# Replacements in a nanobody designed against a copper chaperone

The target was a copper chaperone from Alcaligenaceae.

Target sequence (possibly a single domain): MKFNVTDMTCGHCVKSITEAIHAVAPDALVLCDLSTKLVQVDGEYLPQDIENAIKDAGFHSQAS

Starting nanobody (numbered sequentially, not by an antibody scheme): EVQLVESGGGLVQPGGSLRLSCAASGFTFSKYYMGWFRQAPGQEREFVAWINSKGDRTYYSDSAKGRFTISRDNAKNTVYLQMNSLKPEDTGVYFCAKLSLTFIIQDEDASWGQGTQVTVSS

Predicted starting complex, target first:
Amino acid sequence: MKFNVTDMTCGHCVKSITEAIHAVAPDALVLCDLSTKLVQVDGEYLPQDIENAIKDAGFHSQAS
Amino acid sequence: EVQLVESGGGLVQPGGSLRLSCAASGFTFSKYYMGWFRQAPGQEREFVAWINSKGDRTYYSDSAKGRFTISRDNAKNTVYLQMNSLKPEDTGVYFCAKLSLTFIIQDEDASWGQGTQVTVSS
Repeated sequence: MKFNVTDMTCGHCVKSITEAIHAVAPDALVLCDLSTKLVQVDGEYLPQDIENAIKDAGFHSQAS
Repeated sequence: EVQLVESGGGLVQPGGSLRLSCAASGFTFSKYYMGWFRQAPGQEREFVAWINSKGDRTYYSDSAKGRFTISRDNAKNTVYLQMNSLKPEDTGVYFCAKLSLTFIIQDEDASWGQGTQVTVSS
């Protein structure tokens, strides 16, 4: 699953986003690209739960 | 120490094929996702494909989908990228990487190898 996180601008943002994702999806792969603002997540989790975790961390997110 | 050695690059014509290899050591290869990335001159490094630890789940960038196949041989600690129908825009240095649960493409502290050059030119 992919998410556009347009306000993911630095390594600190990535740390916050990935910690939030791993709180609800502890064994998910989270691959971040700061140039495209894309976050890839692999695991048996609902995309809405991942998107809600990103939003609750204070970031904008759109499922791709 | 994690070591990743990419090979199999070269000069090919458009429409050609190459098979890249990445020999891994210094970690339990069968427990980690592996990925392929590429970087053209003057461009940011970009995602190409990843494969899960067992090798039964894969994912491709839009530019790679349908043309490239990632695979792995856990007995040989090696990940492969079969590249078919190559285009000039595929030109660049190709890197493999060990993917921990969090991976940042722009992380210069990640274990990047030297890469292997792929040049697609008519």

All structures and binding effects described here were computed, not measured, and should be read as predictions.

## 1. Y59V and L101G

The variant combining Y59V in CDR2 with L101G in CDR3 ranked lower than the starting design, which remained the baseline. Tyr59 had rested against target Gln40, whereas valine only grazed target Gln40 and Asp42. Gly101 kept the backbone hydrogen bond to target Val30 but lost leucine's contact with target Asp27. Reduced packing may have outweighed gains elsewhere, including a salt bridge from binder Asp62 to target Lys2.

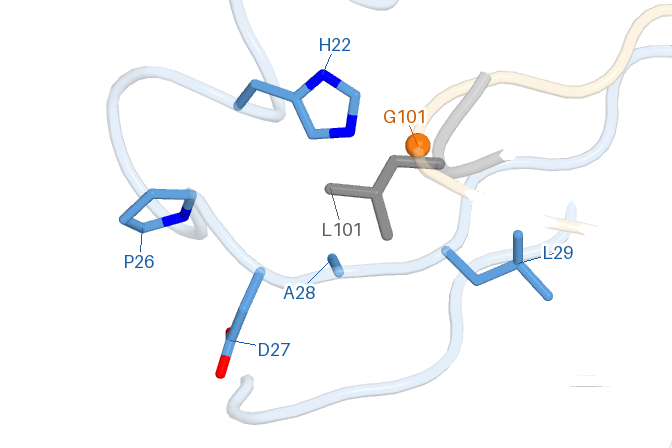
L101G beside target His22 and Pro26 to Leu29, with the old side chain in gray, the new one in orange and target residues in blue. Only one of the repeated predictions is pictured each time, with dashes for its possible hydrogen bonds; only those that persist from model to model count as bonds in the text.

## 2. R57Y and S100F

Together, R57Y in CDR2 and S100F in CDR3 were predicted to impair binding severely. In the baseline, Arg57 formed a salt bridge with target Asp42, and Ser100 brushed target Leu29. The variant could not be placed reliably on the target, so neither the lost charge nor the added bulk could be singled out.

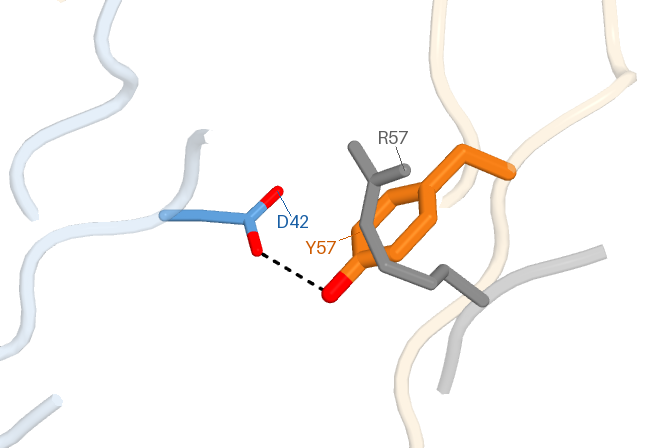
R57Y beside target Asp42.

## 3. L101W and I105L

The CDR3 pair L101W and I105L underperformed in silico. Leu101 had contacted target Asp27, and Ile105 target Leu31 and Asp33, while their backbones bonded to target Val30 and Cys32, respectively. A larger ring or altered branching might disturb this pairing with the target strand, but the modeled complex was too uncertain to tell.

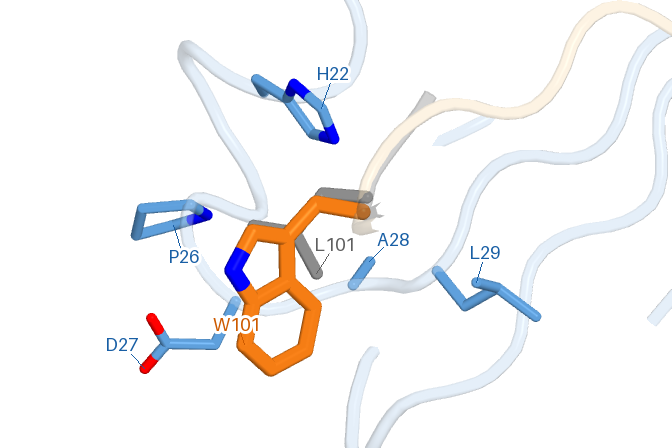
L101W beside target His22 and Pro26 to Leu29.

## 4. Y59Q and I105V

Combining Y59Q with I105V was predicted to improve binding, and this variant became the baseline. Binder residue 59 switched partners from target Gln40 to Lys2, and the backbone of binder Tyr60 gained a hydrogen bond to that lysine. A flexible, polar glutamine plausibly suited this charged surface. Val105, β-branched like isoleucine, retained its predecessor's contacts, although binder Gln106 lost its packing against target Asp33. The comparison did not separate the replacements.

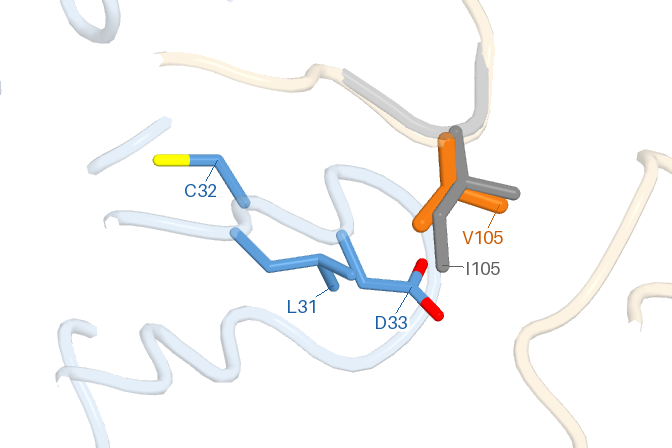
I105V beside target Leu31, Cys32 and Asp33.

## 5. R57Y and L101Y

With R57Y and L101Y, the nanobody ranked far below the baseline. Tyr57 still touched target Asp42 and gained a hydrogen bond to the backbone of target Gly43, but a neutral ring could not sustain the salt bridge. Tyr101 preserved the contacts with target Asp27 and Val30. Lost charge pairing was a plausible cause, although binder Trp50 also lost its hydrogen bond to target Gln40, and binder Gln59 its contact with target Lys2.

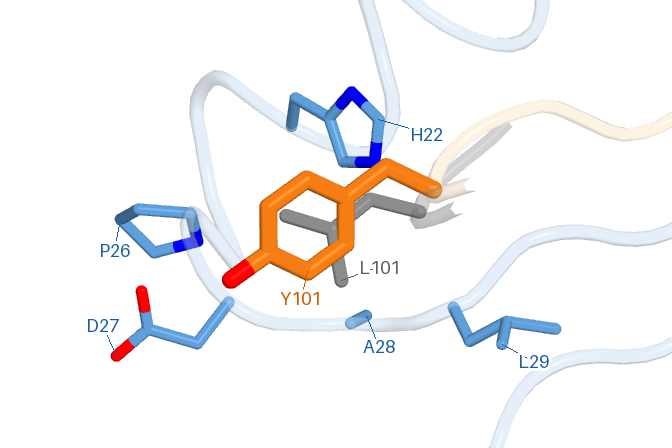
L101Y beside target His22 and Pro26 to Leu29.

## 6. S53G and D56S

The CDR2 replacements S53G and D56S outperformed the baseline in silico and were carried forward. Neither position touched the target consistently, before or after, and the only contact change was that binder Val105 no longer lay against target Leu31. The contacts therefore did not explain the gain. Altered loop flexibility or removal of a negative charge may have contributed.

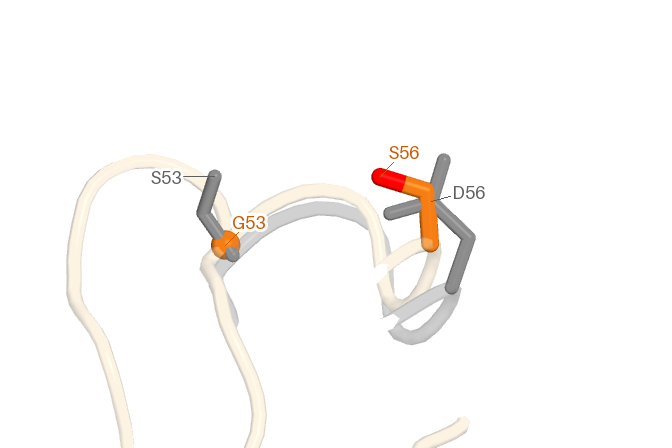
S53G and D56S, with no target residue near enough to be drawn.

## 7. Y33R

On its own, Y33R in CDR1 was predicted to be strongly deleterious. Tyr33 had lain against target Leu29 and Asp42 and hydrogen-bonded to the latter. Arginine could in principle pair with that aspartate, yet no dependable binding geometry emerged. The site probably suited tyrosine's combination of a flat nonpolar ring and a hydroxyl group.

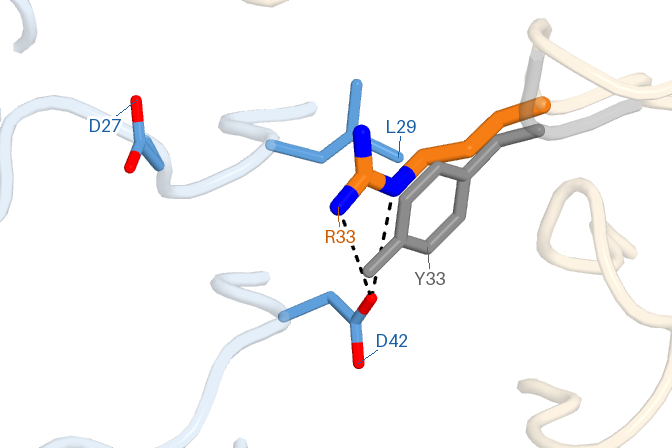
Y33R beside target Asp27, Leu29 and Asp42.

## 8. Q59Y

The reversion Q59Y ranked lower than the baseline. Tyrosine returned to target Gln40 and gave up the contact with target Lys2, whose hydrogen bond to the backbone of binder Tyr60 also disappeared. A new hydrogen bond from binder Glu44 to target Ser35 apparently did not compensate. This isolated replacement supported a contribution from glutamine in variant 4.

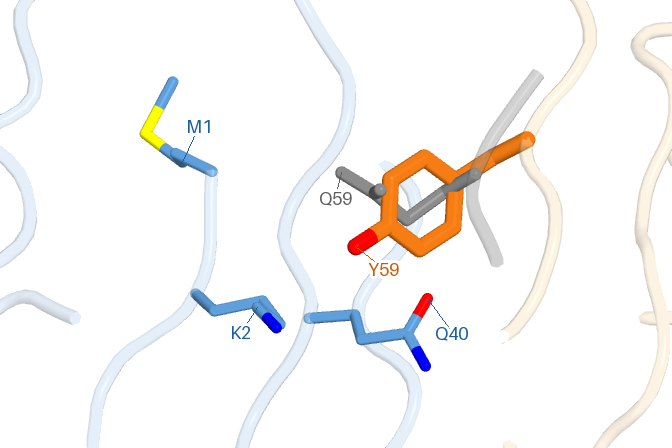
Q59Y beside target Met1, Lys2 and Gln40.

## 9. Q59D and V105N

The variant carrying Q59D and V105N underperformed by a wide margin in silico. Asp59 formed a salt bridge with target Lys2, and Asn105 added a hydrogen bond to target Asp33 while keeping valine's contacts. However, binder Lys65 now lay close to the like-charged target Lys2. That repulsion, or the cost of stripping water from polar groups, may have exceeded the value of the new bonds.

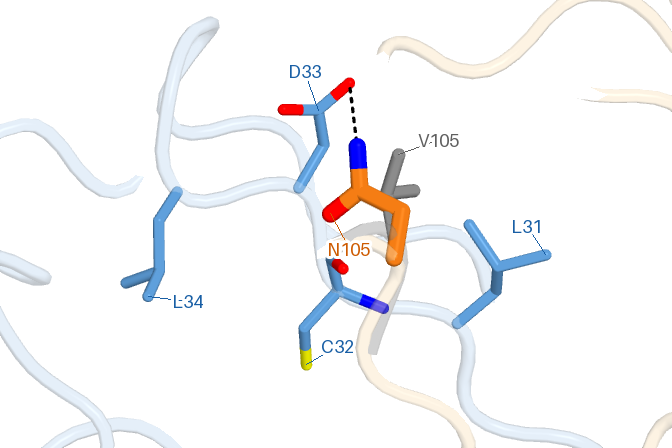
V105N beside target Leu31 to Leu34.

## 10. S100T

S100T was predicted to be beneficial and entered the baseline. Like serine, threonine at this CDR3 position made only marginal contact with target Leu29, so the interface offered no explanation. Its β-branched side chain may have helped hold the loop in the extended shape that pairs with the target strand.

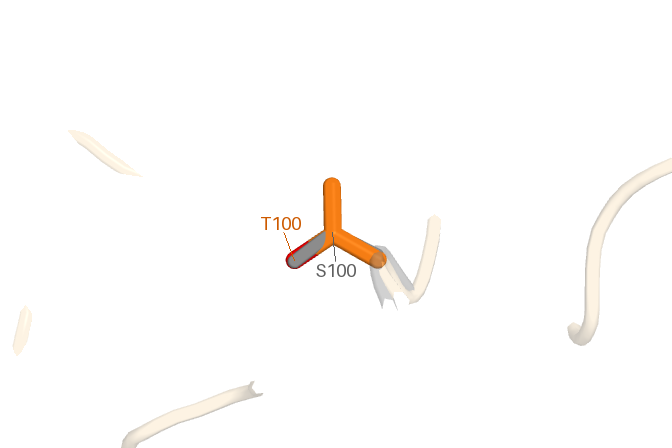
S100T, with no target residue near enough to be drawn.

## 11. Q59D and V105H

Pairing Q59D with V105H ranked far lower than the updated baseline. Asp59 again formed a salt bridge with target Lys2. His105 kept valine's contacts, added packing against target Cys32 and hydrogen-bonded to target Asp33. As in variant 9, the new polar bonds may not have repaid the loss of hydration. Both variants combined Asp59 with a polar residue 105, so the responsible position remained unresolved.

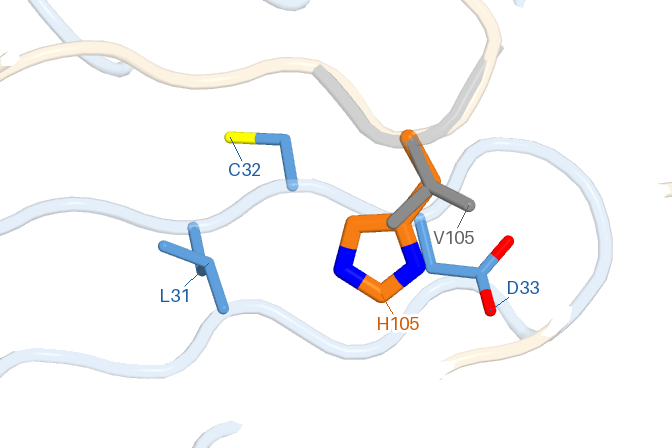
V105H beside target Leu31, Cys32 and Asp33.

## 12. F103Y

The CDR3 replacement F103Y was predicted to impair binding greatly. Tyrosine retained phenylalanine's backbone hydrogen bonds to target Val30 and Cys32 and its packing against target Leu31, and neighboring binder residues even gained contacts. Nothing in these contacts accounted for the decline. One possibility was that the added hydroxyl sat poorly in nonpolar surroundings.

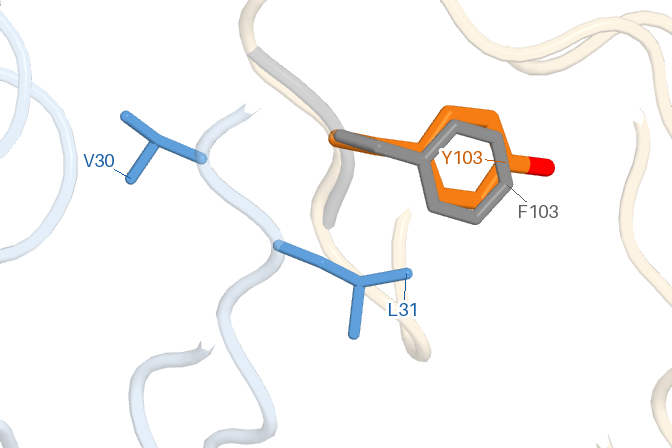
F103Y beside target Val30 and Leu31.

## 13. L101M and F103Q

L101M with F103Q markedly underperformed in silico. The backbone bonds to target Val30 and Cys32 persisted, but Met101 lost leucine's contact with target Asp27. Gln103 still reached target Leu31, although a polar amide was probably a poorer partner for leucine than a phenyl ring. Either replacement could have caused the decline.

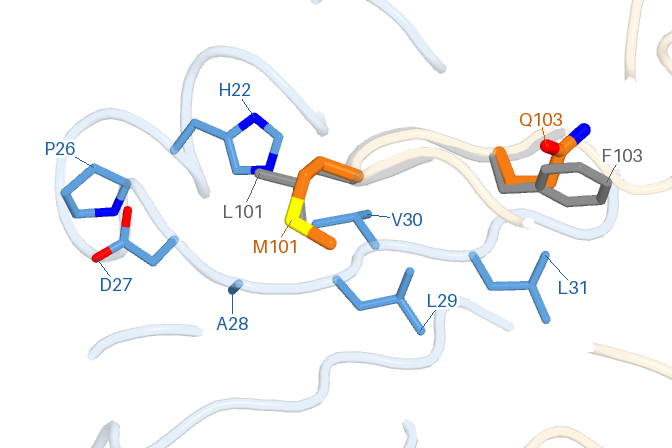
L101M and F103Q beside target His22 and Pro26 to Leu31.

## 14. T100I and I104V

Introducing T100I and I104V into CDR3 was predicted to be highly deleterious. Ile100, like threonine, only skimmed target Leu29. Ile104 had nestled against target Val14 on a helix, whereas the shorter valine made only glancing contact with target Val14, Cys32 and Leu34. Looser hydrophobic packing was a reasonable explanation, though loss of the Thr100 hydroxyl could also have mattered.

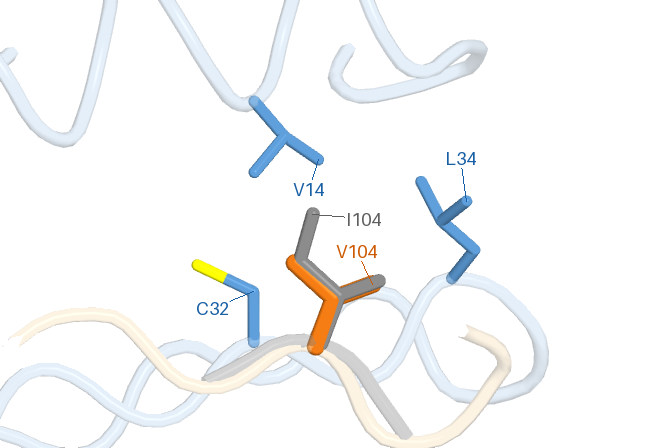
I104V beside target Val14, Cys32 and Leu34.

## 15. T102L

The T102L variant ranked much lower than the baseline. Both side chains at this CDR3 position contacted target Thr18 on the helix, and binder Phe37 and Val105 gained contact with target Leu31, leaving the result unexplained by contacts. Leucine may have been too bulky here, or threonine's hydroxyl and β-branching may have supported the loop's shape.

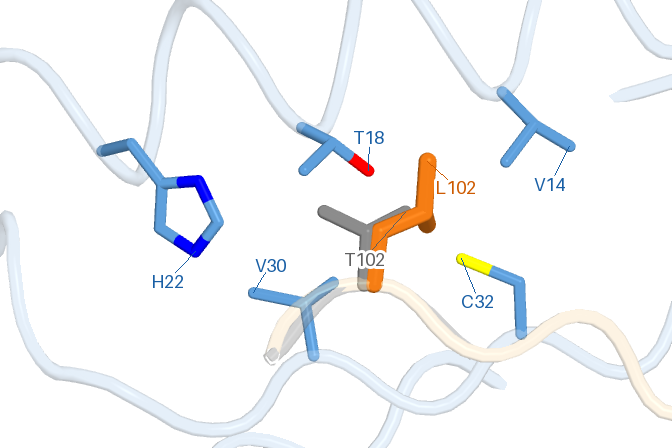
T102L beside target Val14, Thr18, His22, Val30 and Cys32.

## 16. Y33F and W50R

Y33F in CDR1 and W50R in CDR2 were jointly predicted to impair binding severely. Tyr33 and Trp50 had both covered target Leu29 and Asp42, hydrogen-bonding to target Asp42 and Gln40, respectively. The replacements removed a hydroxyl and a broad aromatic surface, either of which might have been important. The variant's placement was too uncertain to assign new contacts.

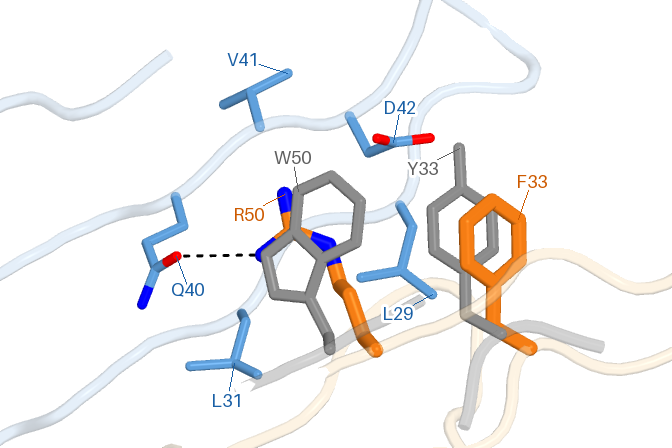
W50R and Y33F beside target Leu29, Leu31 and Gln40 to Asp42.

## 17. F103V and I104N

A nanobody bearing F103V and I104N ranked far lower than the baseline. Val103 kept the backbone bonds to target Val30 and Cys32 and the contact with target Leu31, and Asn104 still touched target Val14. These unchanged partners did not explain the outcome, but a smaller side chain at 103 and a polar one at 104 probably buried less nonpolar surface.

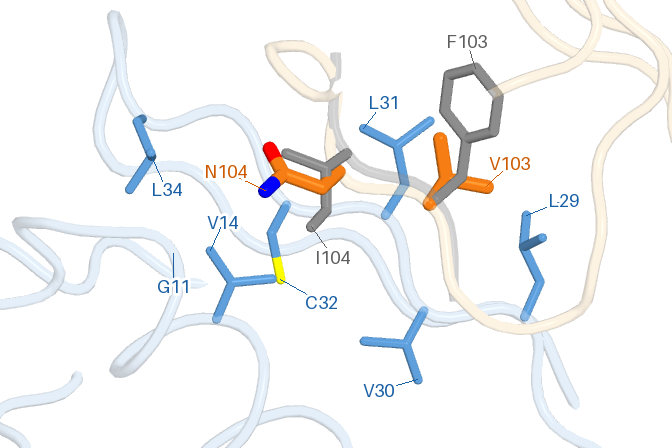
F103V and I104N beside target Gly11, Val14, Leu29 to Cys32 and Leu34.

## 18. V105A and Q106R

The CDR3 combination of V105A and Q106R underperformed heavily in silico. Val105 had lain against target Asp33, while Gln106 contacted target Asp33 and Leu34, hydrogen-bonding to the former and to the backbone of the latter. No trustworthy complex was obtained. Alanine may have offered too little surface, or arginine, despite complementing the aspartate's charge, may not have reproduced glutamine's bonding geometry.

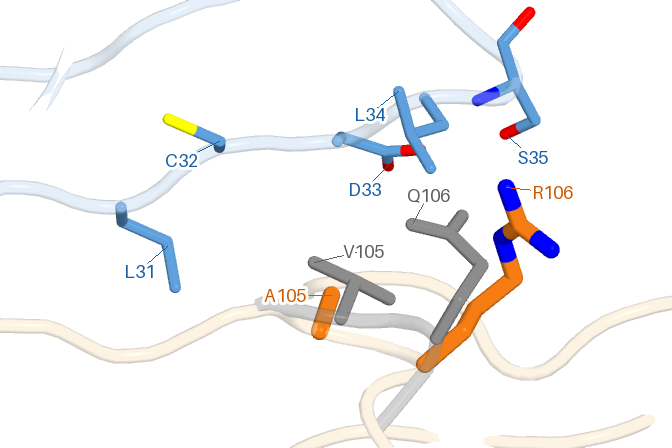
Q106R and V105A beside target Leu31 to Ser35.

## 19. S56G and Q59Y

S56G together with Q59Y was predicted to be deleterious. Binder residue 56 made no persistent target contact as either serine or glycine. Tyr59 again exchanged target Lys2 for Gln40, and the backbone of binder Tyr60 lost its bond to that lysine. The resemblance to variant 8 suggested that Q59Y could account for the decline, leaving the effect of S56G unknown.

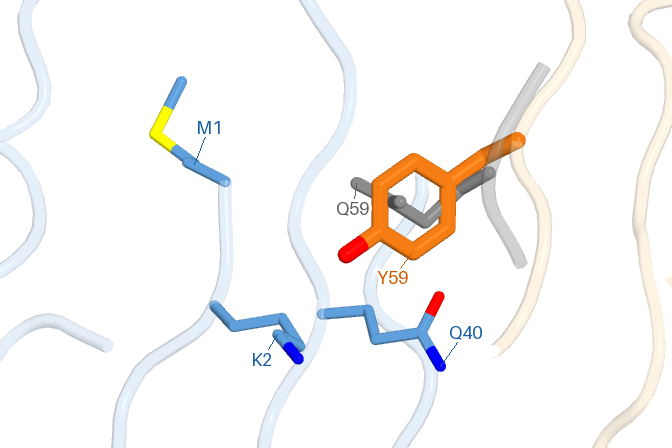
Q59Y beside target Met1, Lys2 and Gln40.

## Final design

Variant 10 was the best overall. It carried S53G, D56S, Y59Q, S100T and I105V, ranked far higher than the starting nanobody, and had a confidently predicted interface.

Final sequence: EVQLVESGGGLVQPGGSLRLSCAASGFTFSKYYMGWFRQAPGQEREFVAWINGKGSRTQYSDSAKGRFTISRDNAKNTVYLQMNSLKPEDTGVYFCAKLTLTFIVQDEDASWGQGTQVTVSS

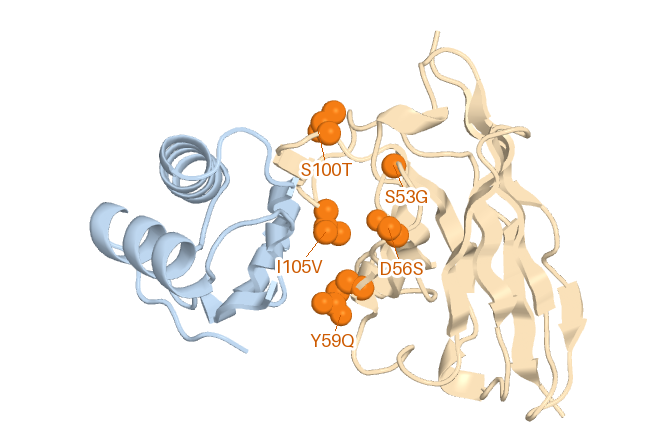
The final complex, with the target in pale blue, the binder in pale orange and side chains that differ from the start as orange spheres.

## What the predictions favored for this target

The predictions favored a CDR3 whose backbone, at residues 101, 103 and 105, paired with the target strand at Val30 and Cys32. Many lower-ranked variants kept this pairing, so side-chain fit also appeared to matter. The preferred binder residues were Leu101 against target Asp27, compact Thr102 against target Thr18, nonpolar Phe103 against target Leu31, Ile104 against target Val14, Val105 beside target Asp33, and Gln106 hydrogen-bonding to target Asp33 and Leu34.

Outside CDR3, the models favored the aromatic hydrogen-bond donors Tyr33 and Trp50 over target Leu29 and Asp42, framework Phe47 against target Gln40, positive Arg57 paired with target Asp42, and neutral Gln59 beside target Lys2. Binder positions with little or no target contact also contributed, through Thr100 and the combination of Gly53 and Ser56.

Single replacements argued most directly against arginine at binder position 33, tyrosine at 59 or 103, and leucine at 102. Paired replacements argued more tentatively against removing the charge at 57 or the ring at 50, shrinking the nonpolar CDR3 side chains, or making them polar. Overall, the predictions favored preserving close nonpolar fit and established polar bonds over trading them for additional hydrogen bonds or salt bridges.